An arginine on a β-strand of the YcfA-like protein from Hyphomicrobiales marked this site, its charged tip meeting acidic side chains of an antibody Fv. All structures and binding effects described here were computed, and none was measured.

Target sequence: MATKRDRFISELRAEAEARNLPFRVAYGRGKGGHAMVYVGDRLTTLPSREIDPKTGRKIKKQLGLG

Starting Fv: VH: EVQLVQSGAEVKKPGESLKISCKGSGYTFTFYIIGWVRQMPGKGLEWMGIIWPEDSETRYSPSFQGQVTISADKSITTAYLQWSSLKASDTAMYYCARALEPTTPAFAYWGQGTLVTVSS VL: DIVMTQTPLSSPVTLGQPASISCRSSQSLAYSDGTIQLSWLQQRPGQPPRLLIYKASTRFSGVPDRFSGSGAGTDFTLKISRVEAEDVGVYYCMQTVQLPFTFGGGTKVEIK

Folding the sequences together gives this model.
Amino acid sequence: MATKRDRFISELRAEAEARNLPFRVAYGRGKGGHAMVYVGDRLTTLPSREIDPKTGRKIKKQLGLG
Amino acid sequence: EVQLVQSGAEVKKPGESLKISCKGSGYTFTFYIIGWVRQMPGKGLEWMGIIWPEDSETRYSPSFQGQVTISADKSITTAYLQWSSLKASDTAMYYCARALEPTTPAFAYWGQGTLVTVSS
Amino acid sequence: DIVMTQTPLSSPVTLGQPASISCRSSQSLAYSDGTIQLSWLQQRPGQPPRLLIYKASTRFSGVPDRFSGSGAGTDFTLKISRVEAEDVGVYYCMQTVQLPFTFGGGTKVEIK
């Protein structure tokens, strides 16, 4: 079952693909479950839980998608 | 204990090929990115590129794209830096480094360095 | 590319006195979670680089507390509260918010 974070990652992947930008996700190996995404040359962390719209817009802006 | 052990110093001539290695131990090799760093004699540090050892995906700094090949063999926990045709300007110390965590790209663990000397 | 500018190029200091090294970035080094992706490395003569500080202010394991990092936005500082002989070397800041990762030009700390 896809989480809200998984759906957000899929959205980021689709937006990166639409722009012909490389896309990668790295998952944390400890507690907390943070992930890291790369879109083109930019990278940032994703929280382990649901990403509210404000946080999602900030992430997209940092990744050059918004 | 996390260790990165690099291959020994090399003395080469222009036009020769070279592949140097960085063997990781004391951790799960495929979980962490490995980066390569050049330091020309008397100069600062330059980031060359990174590799994800799990699937060997790479990203190069633009000035090194097409100039070197970064690769890994996860079965022997080893990353590589390779030239098909060395130039005198490749004379430098080369370091490998591992990220602290998969989601924290601060480079906490460093190899001892491999000195490459390219001269006629 | 994010340009990292360090000052001074050389910092001669008297043993036991403080040293302060500045690093400026051409753009913000913050991730979306507010953490600052700025590291400080030390390179002693003849040795590989060594991580001192990550996330602008967090000391790496085994690093003495005389080393401290601070800063936000685009301006960052590494301080050594009381310089010891073993602190001689070159110090680099490094950003990891955008590929390619980039270093500052280095600051040489030496005893006068």
């Amino acid at each position: 079952m896809a989480t809200k974070r998984d759906r957000f990652i899929s959205e980021l992947r689709a937006e990166a693909e639409a722009r012909n930008l490389p896309f990668r996700v790295a998952y944390g190996r400890g507690k907390g479950g943070h992930a890291m995404v790369y879109v083109g040359d930019r990278l940032t962390t994703l929280p382990s839980r649901e990403i509210d719209p404000k946080t999602g817009r900030k992430i997209k802006k940092q990744l050059g998608l918004g | 204990e996390v260790q990165l052990v690099q291959s020994g110093a090399e003395v080469k001539k222009p036009g020769e090929s070279l592949k140097i290695s960085c063997k990781g131990s004391g951790y799960t090799f495929t979980f962490y990115i490995i980066g390569w760093v050049r330091q020309m004699p008397g100069k600062g540090l330059e980031w060359m590129g990174i590799i994800w050892p799990e699937d060997s995906e790479t990203r190069y700094s633009p000035s090194f794209q097409g100039q070197v090949t970064i690769s890994a063999d996860k079965s022997i926990t080893t990353a590589y830096l390779q030239w098909s045709s060395l130039k005198a300007s490749d004379t430098a110390m080369y370091y490998c480094a591992r990220a602290l965590e998969p989601t924290t790209p601060a480079f906490a663990y460093w190899g001892q360095g491999t000195l490459v000397t390219v001269s006629s | 590319d994010i340009v990292m500018t360090q000052t001074p190029l050389s910092s001669p200091v008297t043993l036991g006195q403080p040293a302060s090294i500045s690093c400026r970035s051409s753009q913000s080094l913050a991730y979306s979670d507010g953490t600052i992706q700025l590291s400080w490395l030390q390179q002693r003569p003849g040795q590989p680089p060594r991580l001192l500080i990550y996330k602008a202010s967090t000391r790496f394991s085994g690093v003495p507390d005389r080393f401290s990092g601070s800063g936000a936005g685009t301006d960052f500082t590494l301080k050594i509260s009381r310089v010891e002989a073993e602190d001689v070397g070159v110090y680099y800041c490094m950003q990891t918010v955008q590929l390619p990762f980039t270093f500052g030009g280095g600051t040489k700390v030496e005893i006068k």

Numbering is sequential along each chain. Binder residues carry a VH or VL prefix, and unprefixed residues belong to the target.

That arginine, R24, formed salt bridges with VH D55 and VH E57, while VH W52 lay against both R24 and Y38. CDR-H1 and CDR-H3 met the loop residue R29. CDR-L1 hydrogen-bonded to strand residues T44 and T45 and helix residues K58 and Q62, and CDR-L3 sat against the loop at D41. This design was the first incumbent, the running best on which each variant was built and against which it was judged.

VL L99Y, in CDR-L3, ranked far worse. The leucine had rested against Y38 and D41 and shared a backbone hydrogen bond with D41. The variant could not be placed reliably, so crowding by the larger ring is only a possible explanation.

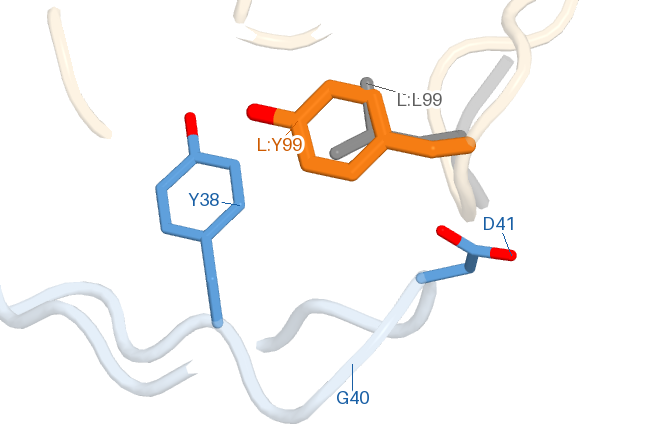
VL L99Y overlaid on the incumbent's pose near Y38, G40 and D41, with the old side chain gray, the new one orange and target residues blue. Here and below, any dashes link polar atoms that lie close in one sampled model; the text goes by what most predictions agree on, which may be fewer bonds.

VL Y31L with VL V97S was predicted to improve binding and became the incumbent. In CDR-L1, the tyrosine had spread across M36, L43, T44 and T45, whereas leucine kept to M36 and T44. VL position 97 remained peripheral. VL D33 gained packing against T45, while VH P105 lost it with M36 and VL F101 with L43. These contacts do not readily explain the gain, and neither mutation can be credited alone.

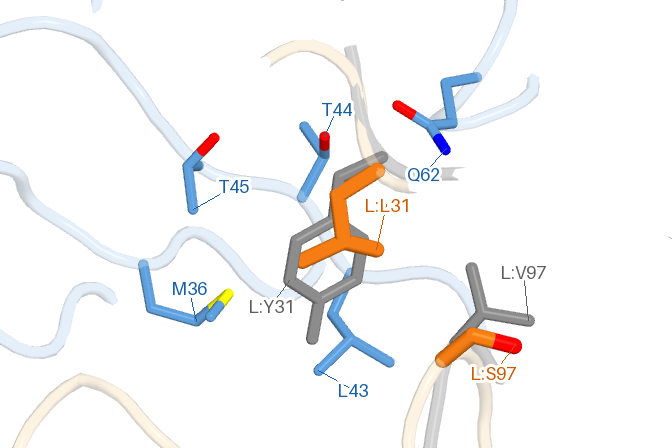
VL Y31L and VL V97S with target M36, L43, T44, T45 and Q62.

With VH T103L and VL D33N, the modelled interaction got weaker. The CDR-H3 leucine kept the threonine's contacts with A35 and M36 but exchanged Y27 for H34. The asparagine preserved the aspartate's hydrogen bond and packing with T45. Either the added bulk or the loss of negative charge near a basic target could have been responsible.

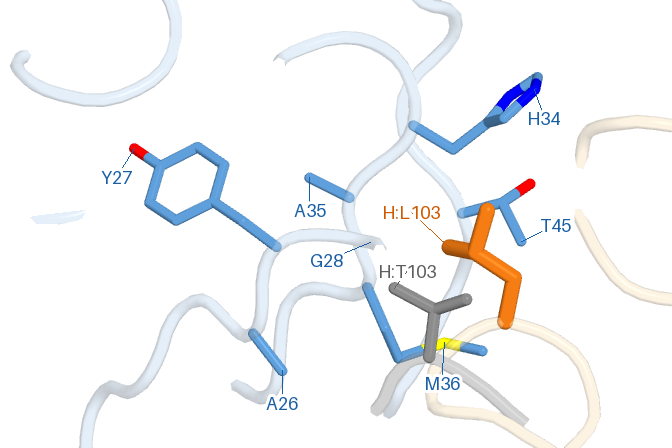
VH T103L among target Y27, H34, A35 and M36.

Combining VL S32N and VL F101Y made the Fv far less likely to bind, by the model. The serine had hydrogen-bonded to T44, T45 and Q62, and the CDR-L3 phenylalanine had only grazed L43. No dependable pose emerged, leaving the cost unassigned between them.

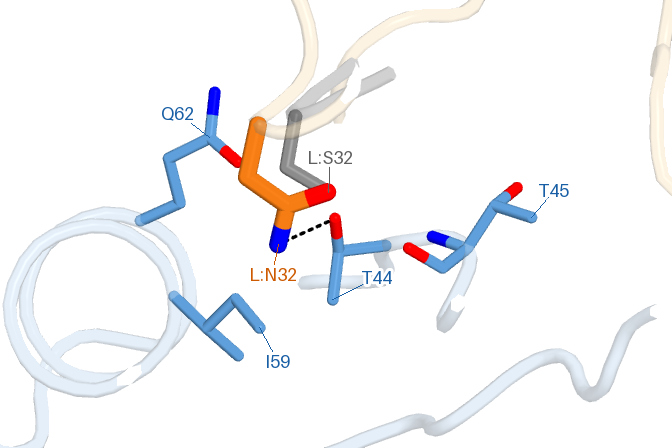
VL S32N beside target T44, T45, I59 and Q62.

VH T103F together with VL L31S was predicted to impair binding severely. The phenylalanine lay against G28, H34, A35 and M36, giving up Y27. The serine touched T45 in place of the leucine's M36 and T44. Uncovering the hydrophobic methionine plausibly hurt, although the bulky ring in CDR-H3 may also have contributed.

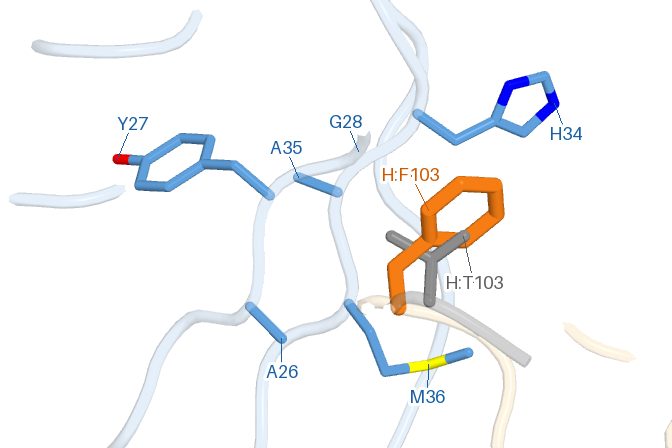
VH T103F with target Y27, G28, H34, A35 and M36.

VH W52V, in CDR-H2, ranked far below the incumbent. Tryptophan had spanned R24 and Y38, and its broad aromatic face suits both an arginine and another ring. Valine probably could not reach across that surface, though the variant's placement was too uncertain to show its contacts.

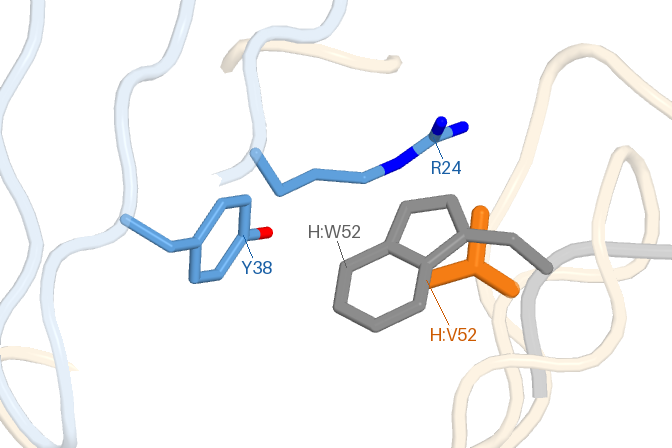
VH W52V next to target R24 and Y38.

The variant carrying VH F31W and VH T103L was predicted to bind more weakly. Tryptophan in CDR-H1 leaned on R29 as phenylalanine had. The leucine again lost Y27, this time adding G28 and H34. Each enlargement of VH T103 had thus accompanied a decline, suggesting a preference for a small residue, but none had been tested alone.

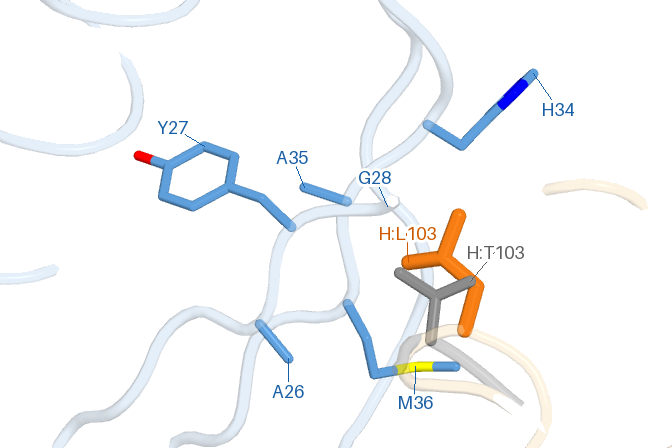
VH T103L near target Y27, G28, H34, A35 and M36.

VH R59K plus VL L99I left the modelled interaction much weaker. The CDR-H2 arginine had only skirted P22, F23, R24 and G40, while the leucine had engaged Y38 and D41 directly. The variant had no trustworthy pose. Isoleucine branches next to the backbone and may have disturbed the hydrogen bond to D41, but the lysine's share is unknown.

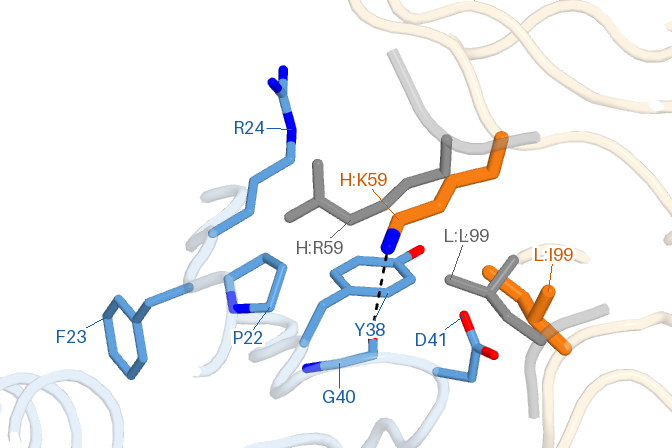
VL L99I and VH R59K with target P22, R24, Y38, G40 and D41.

VH F31Y with VL S97M ranked about level with the incumbent and was not carried forward. Tyrosine maintained the packing against R29, and methionine merely brushed L43 and Q62. VL L31 lost its M36 contact and VL S32 its hydrogen bond to the T45 backbone, without evident net cost. Both mutated positions appeared to have some latitude.

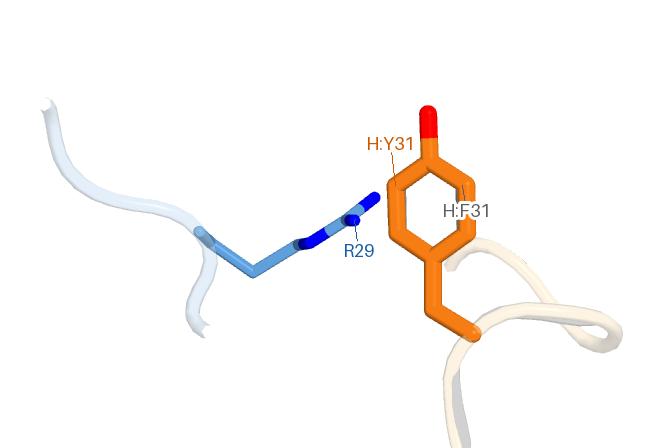
VH F31Y alongside target R29.

VL F101R was predicted to impair binding greatly. The phenylalanine's faint contact with L43 does not explain so large an effect, and the arginine variant could not be positioned with confidence. This end of CDR-L3 usually packs between VH and VL, so a charge there may have unsettled the support beneath the loops.

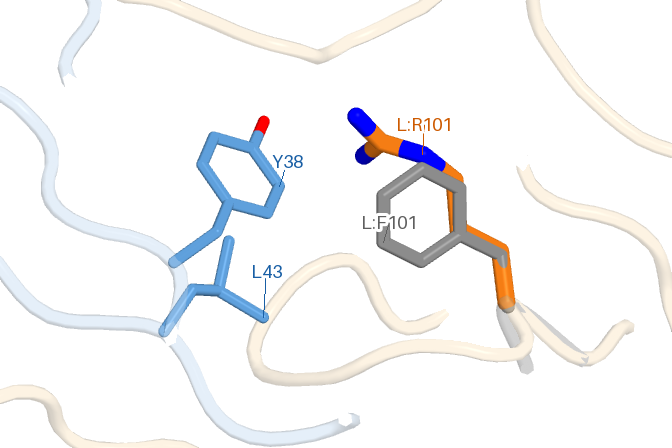
VL F101R superimposed on the incumbent's pose, with target Y38 and L43.

VL S97D combined with VL F101L also ranked far worse. Both original residues had made only glancing contact with L43, and the variant's pose was unresolved. The new charge may have been unfavorable, but the result also fits a specific need for phenylalanine at VL 101, since variants with tyrosine, arginine and leucine all fell sharply.

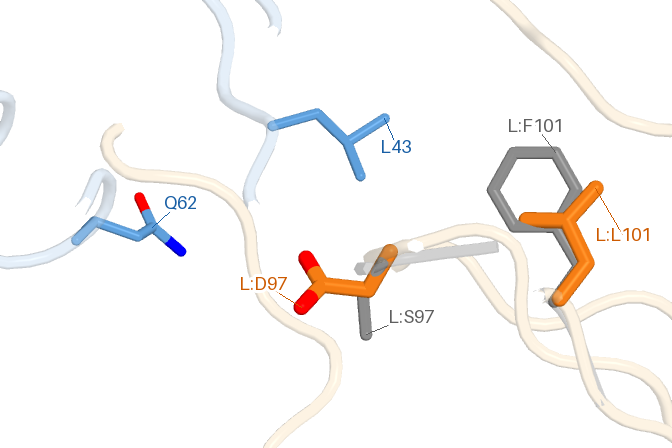
VL S97D and VL F101L overlaid on the incumbent's pose near target L43 and Q62.

VL S32Q was predicted to bind more tightly and took over as the incumbent. Glutamine kept the backbone hydrogen bonds to T44 and Q62 and the bonds to T45. It gave up the serine's side-chain bond to T44, but packed against T44, K58 and I59 and added a backbone hydrogen bond to K58. The longer side chain apparently filled the space between strand and helix while remaining polar. Elsewhere, VH T103 lost its packing with M36.

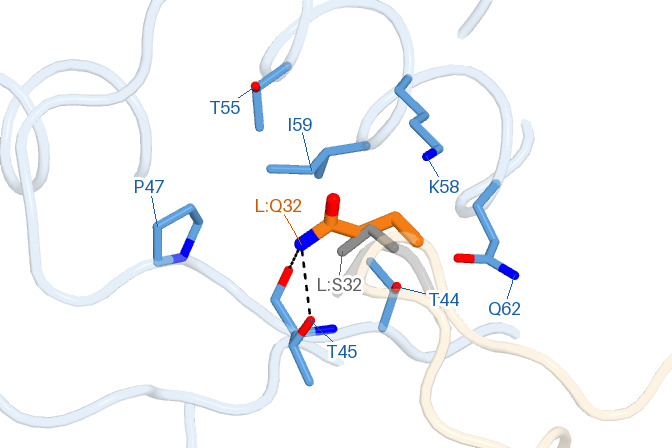
VL S32Q among target T44, T45, K58, I59 and Q62.

VL Q32H left predicted binding essentially unchanged, so glutamine stayed. Histidine lost the K58 contacts but retained packing with T44 and I59 and hydrogen bonds to T44, T45 and Q62. This suggests that reaching I59 while bonding to the strand mattered more than touching K58.

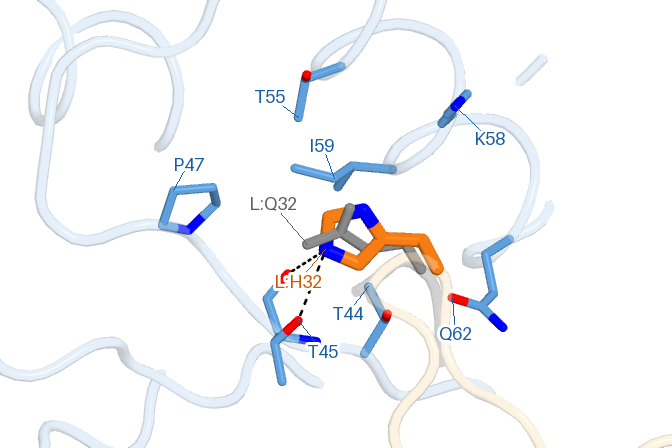
VL Q32H with target T44, T45, K58, I59 and Q62.

By the model, VL Q98Y was far less likely to bind. The CDR-L3 glutamine had lain against R42, whereas tyrosine lost that contact and only skimmed D41, L43 and Q62. The rigid ring seemingly could not settle where the flexible amide side chain had.

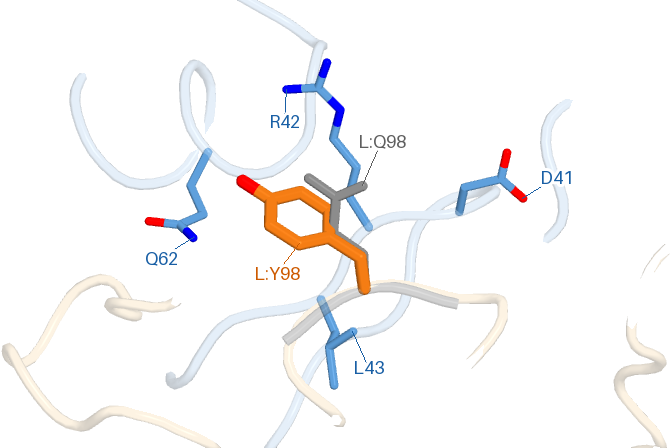
VL Q98Y beside target D41, R42, L43 and Q62.

With VH I33F and VL T96F, the modelled interaction got stronger, and the pair was carried forward. VH position 33 went from no consistent target contact to a light touch on Y38, while VL position 96 remained at the fringe of L43. Nearby, VH Y32 gained a hydrogen bond to R29 and VL F101 regained packing against L43, though VH T103 lost Y27 and VL L99 lost Y38. The benefit was probably indirect, with one or both rings adjusting how the loops sat.

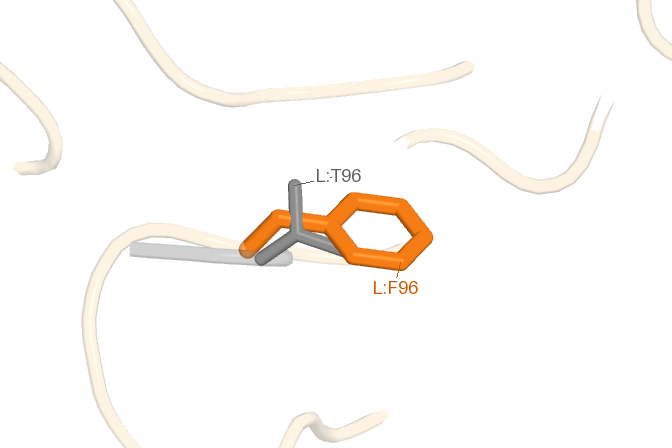
VL T96F, with no target residue close enough to be drawn.

VH R59Y ranked worse. Arginine had hovered at the edge of the interface, whereas tyrosine packed against D41 and hydrogen-bonded to it. VL L99 also recovered Y38, but VH Y32 lost its hydrogen bond to R29. That loss, or the removal of a positive charge near D41, may have outweighed the new contacts.

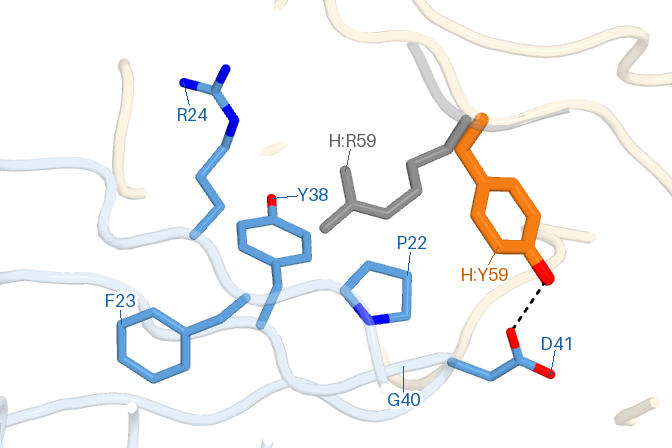
VH R59Y with target P22, R24, Y38, G40 and D41.

The best design overall carried VH I33F, VL Y31L, VL S32Q, VL T96F and VL V97S. It ranked far better than the start, and its interface was predicted with confidence.

Final Fv: VH: EVQLVQSGAEVKKPGESLKISCKGSGYTFTFYFIGWVRQMPGKGLEWMGIIWPEDSETRYSPSFQGQVTISADKSITTAYLQWSSLKASDTAMYYCARALEPTTPAFAYWGQGTLVTVSS VL: DIVMTQTPLSSPVTLGQPASISCRSSQSLALQDGTIQLSWLQQRPGQPPRLLIYKASTRFSGVPDRFSGSGAGTDFTLKISRVEAEDVGVYYCMQFSQLPFTFGGGTKVEIK

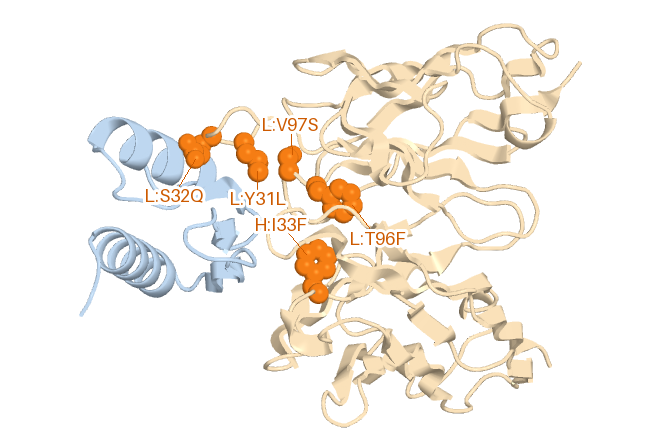
The whole final complex, with the target pale blue, the binder pale orange and side chains that differ from the start as orange spheres.

On the VH side, the predictions favored a broad aromatic residue, VH W52, across R24 and Y38. Acidic VH D55 and VH E57 paired with R24, although neither was varied. R29 was met by an aromatic ring at VH 31, together with VH Y32 and VH P102, and the small VH T103 appeared to suit the surface at A35.

On the VL side, they favored a hydrophobic residue such as leucine at VL 31 over M36, and glutamine or histidine at VL 32 between strand and helix, with VL D33 bonding to T45. CDR-L3 did best with VL Q98 against R42, VL L99 against D41 and VL F101 against L43, probably supported by one or both phenylalanines at VH 33 and VL 96.

The predictions argued against shrinking VH W52, placing tyrosine at VL 98, VL 99 or VH 59, and putting arginine at VL 101. Less firmly, because the mutations came in pairs, they also disfavored other replacements of VL F101, bulk at VH 103, serine at VL 31 and isoleucine at VL 99.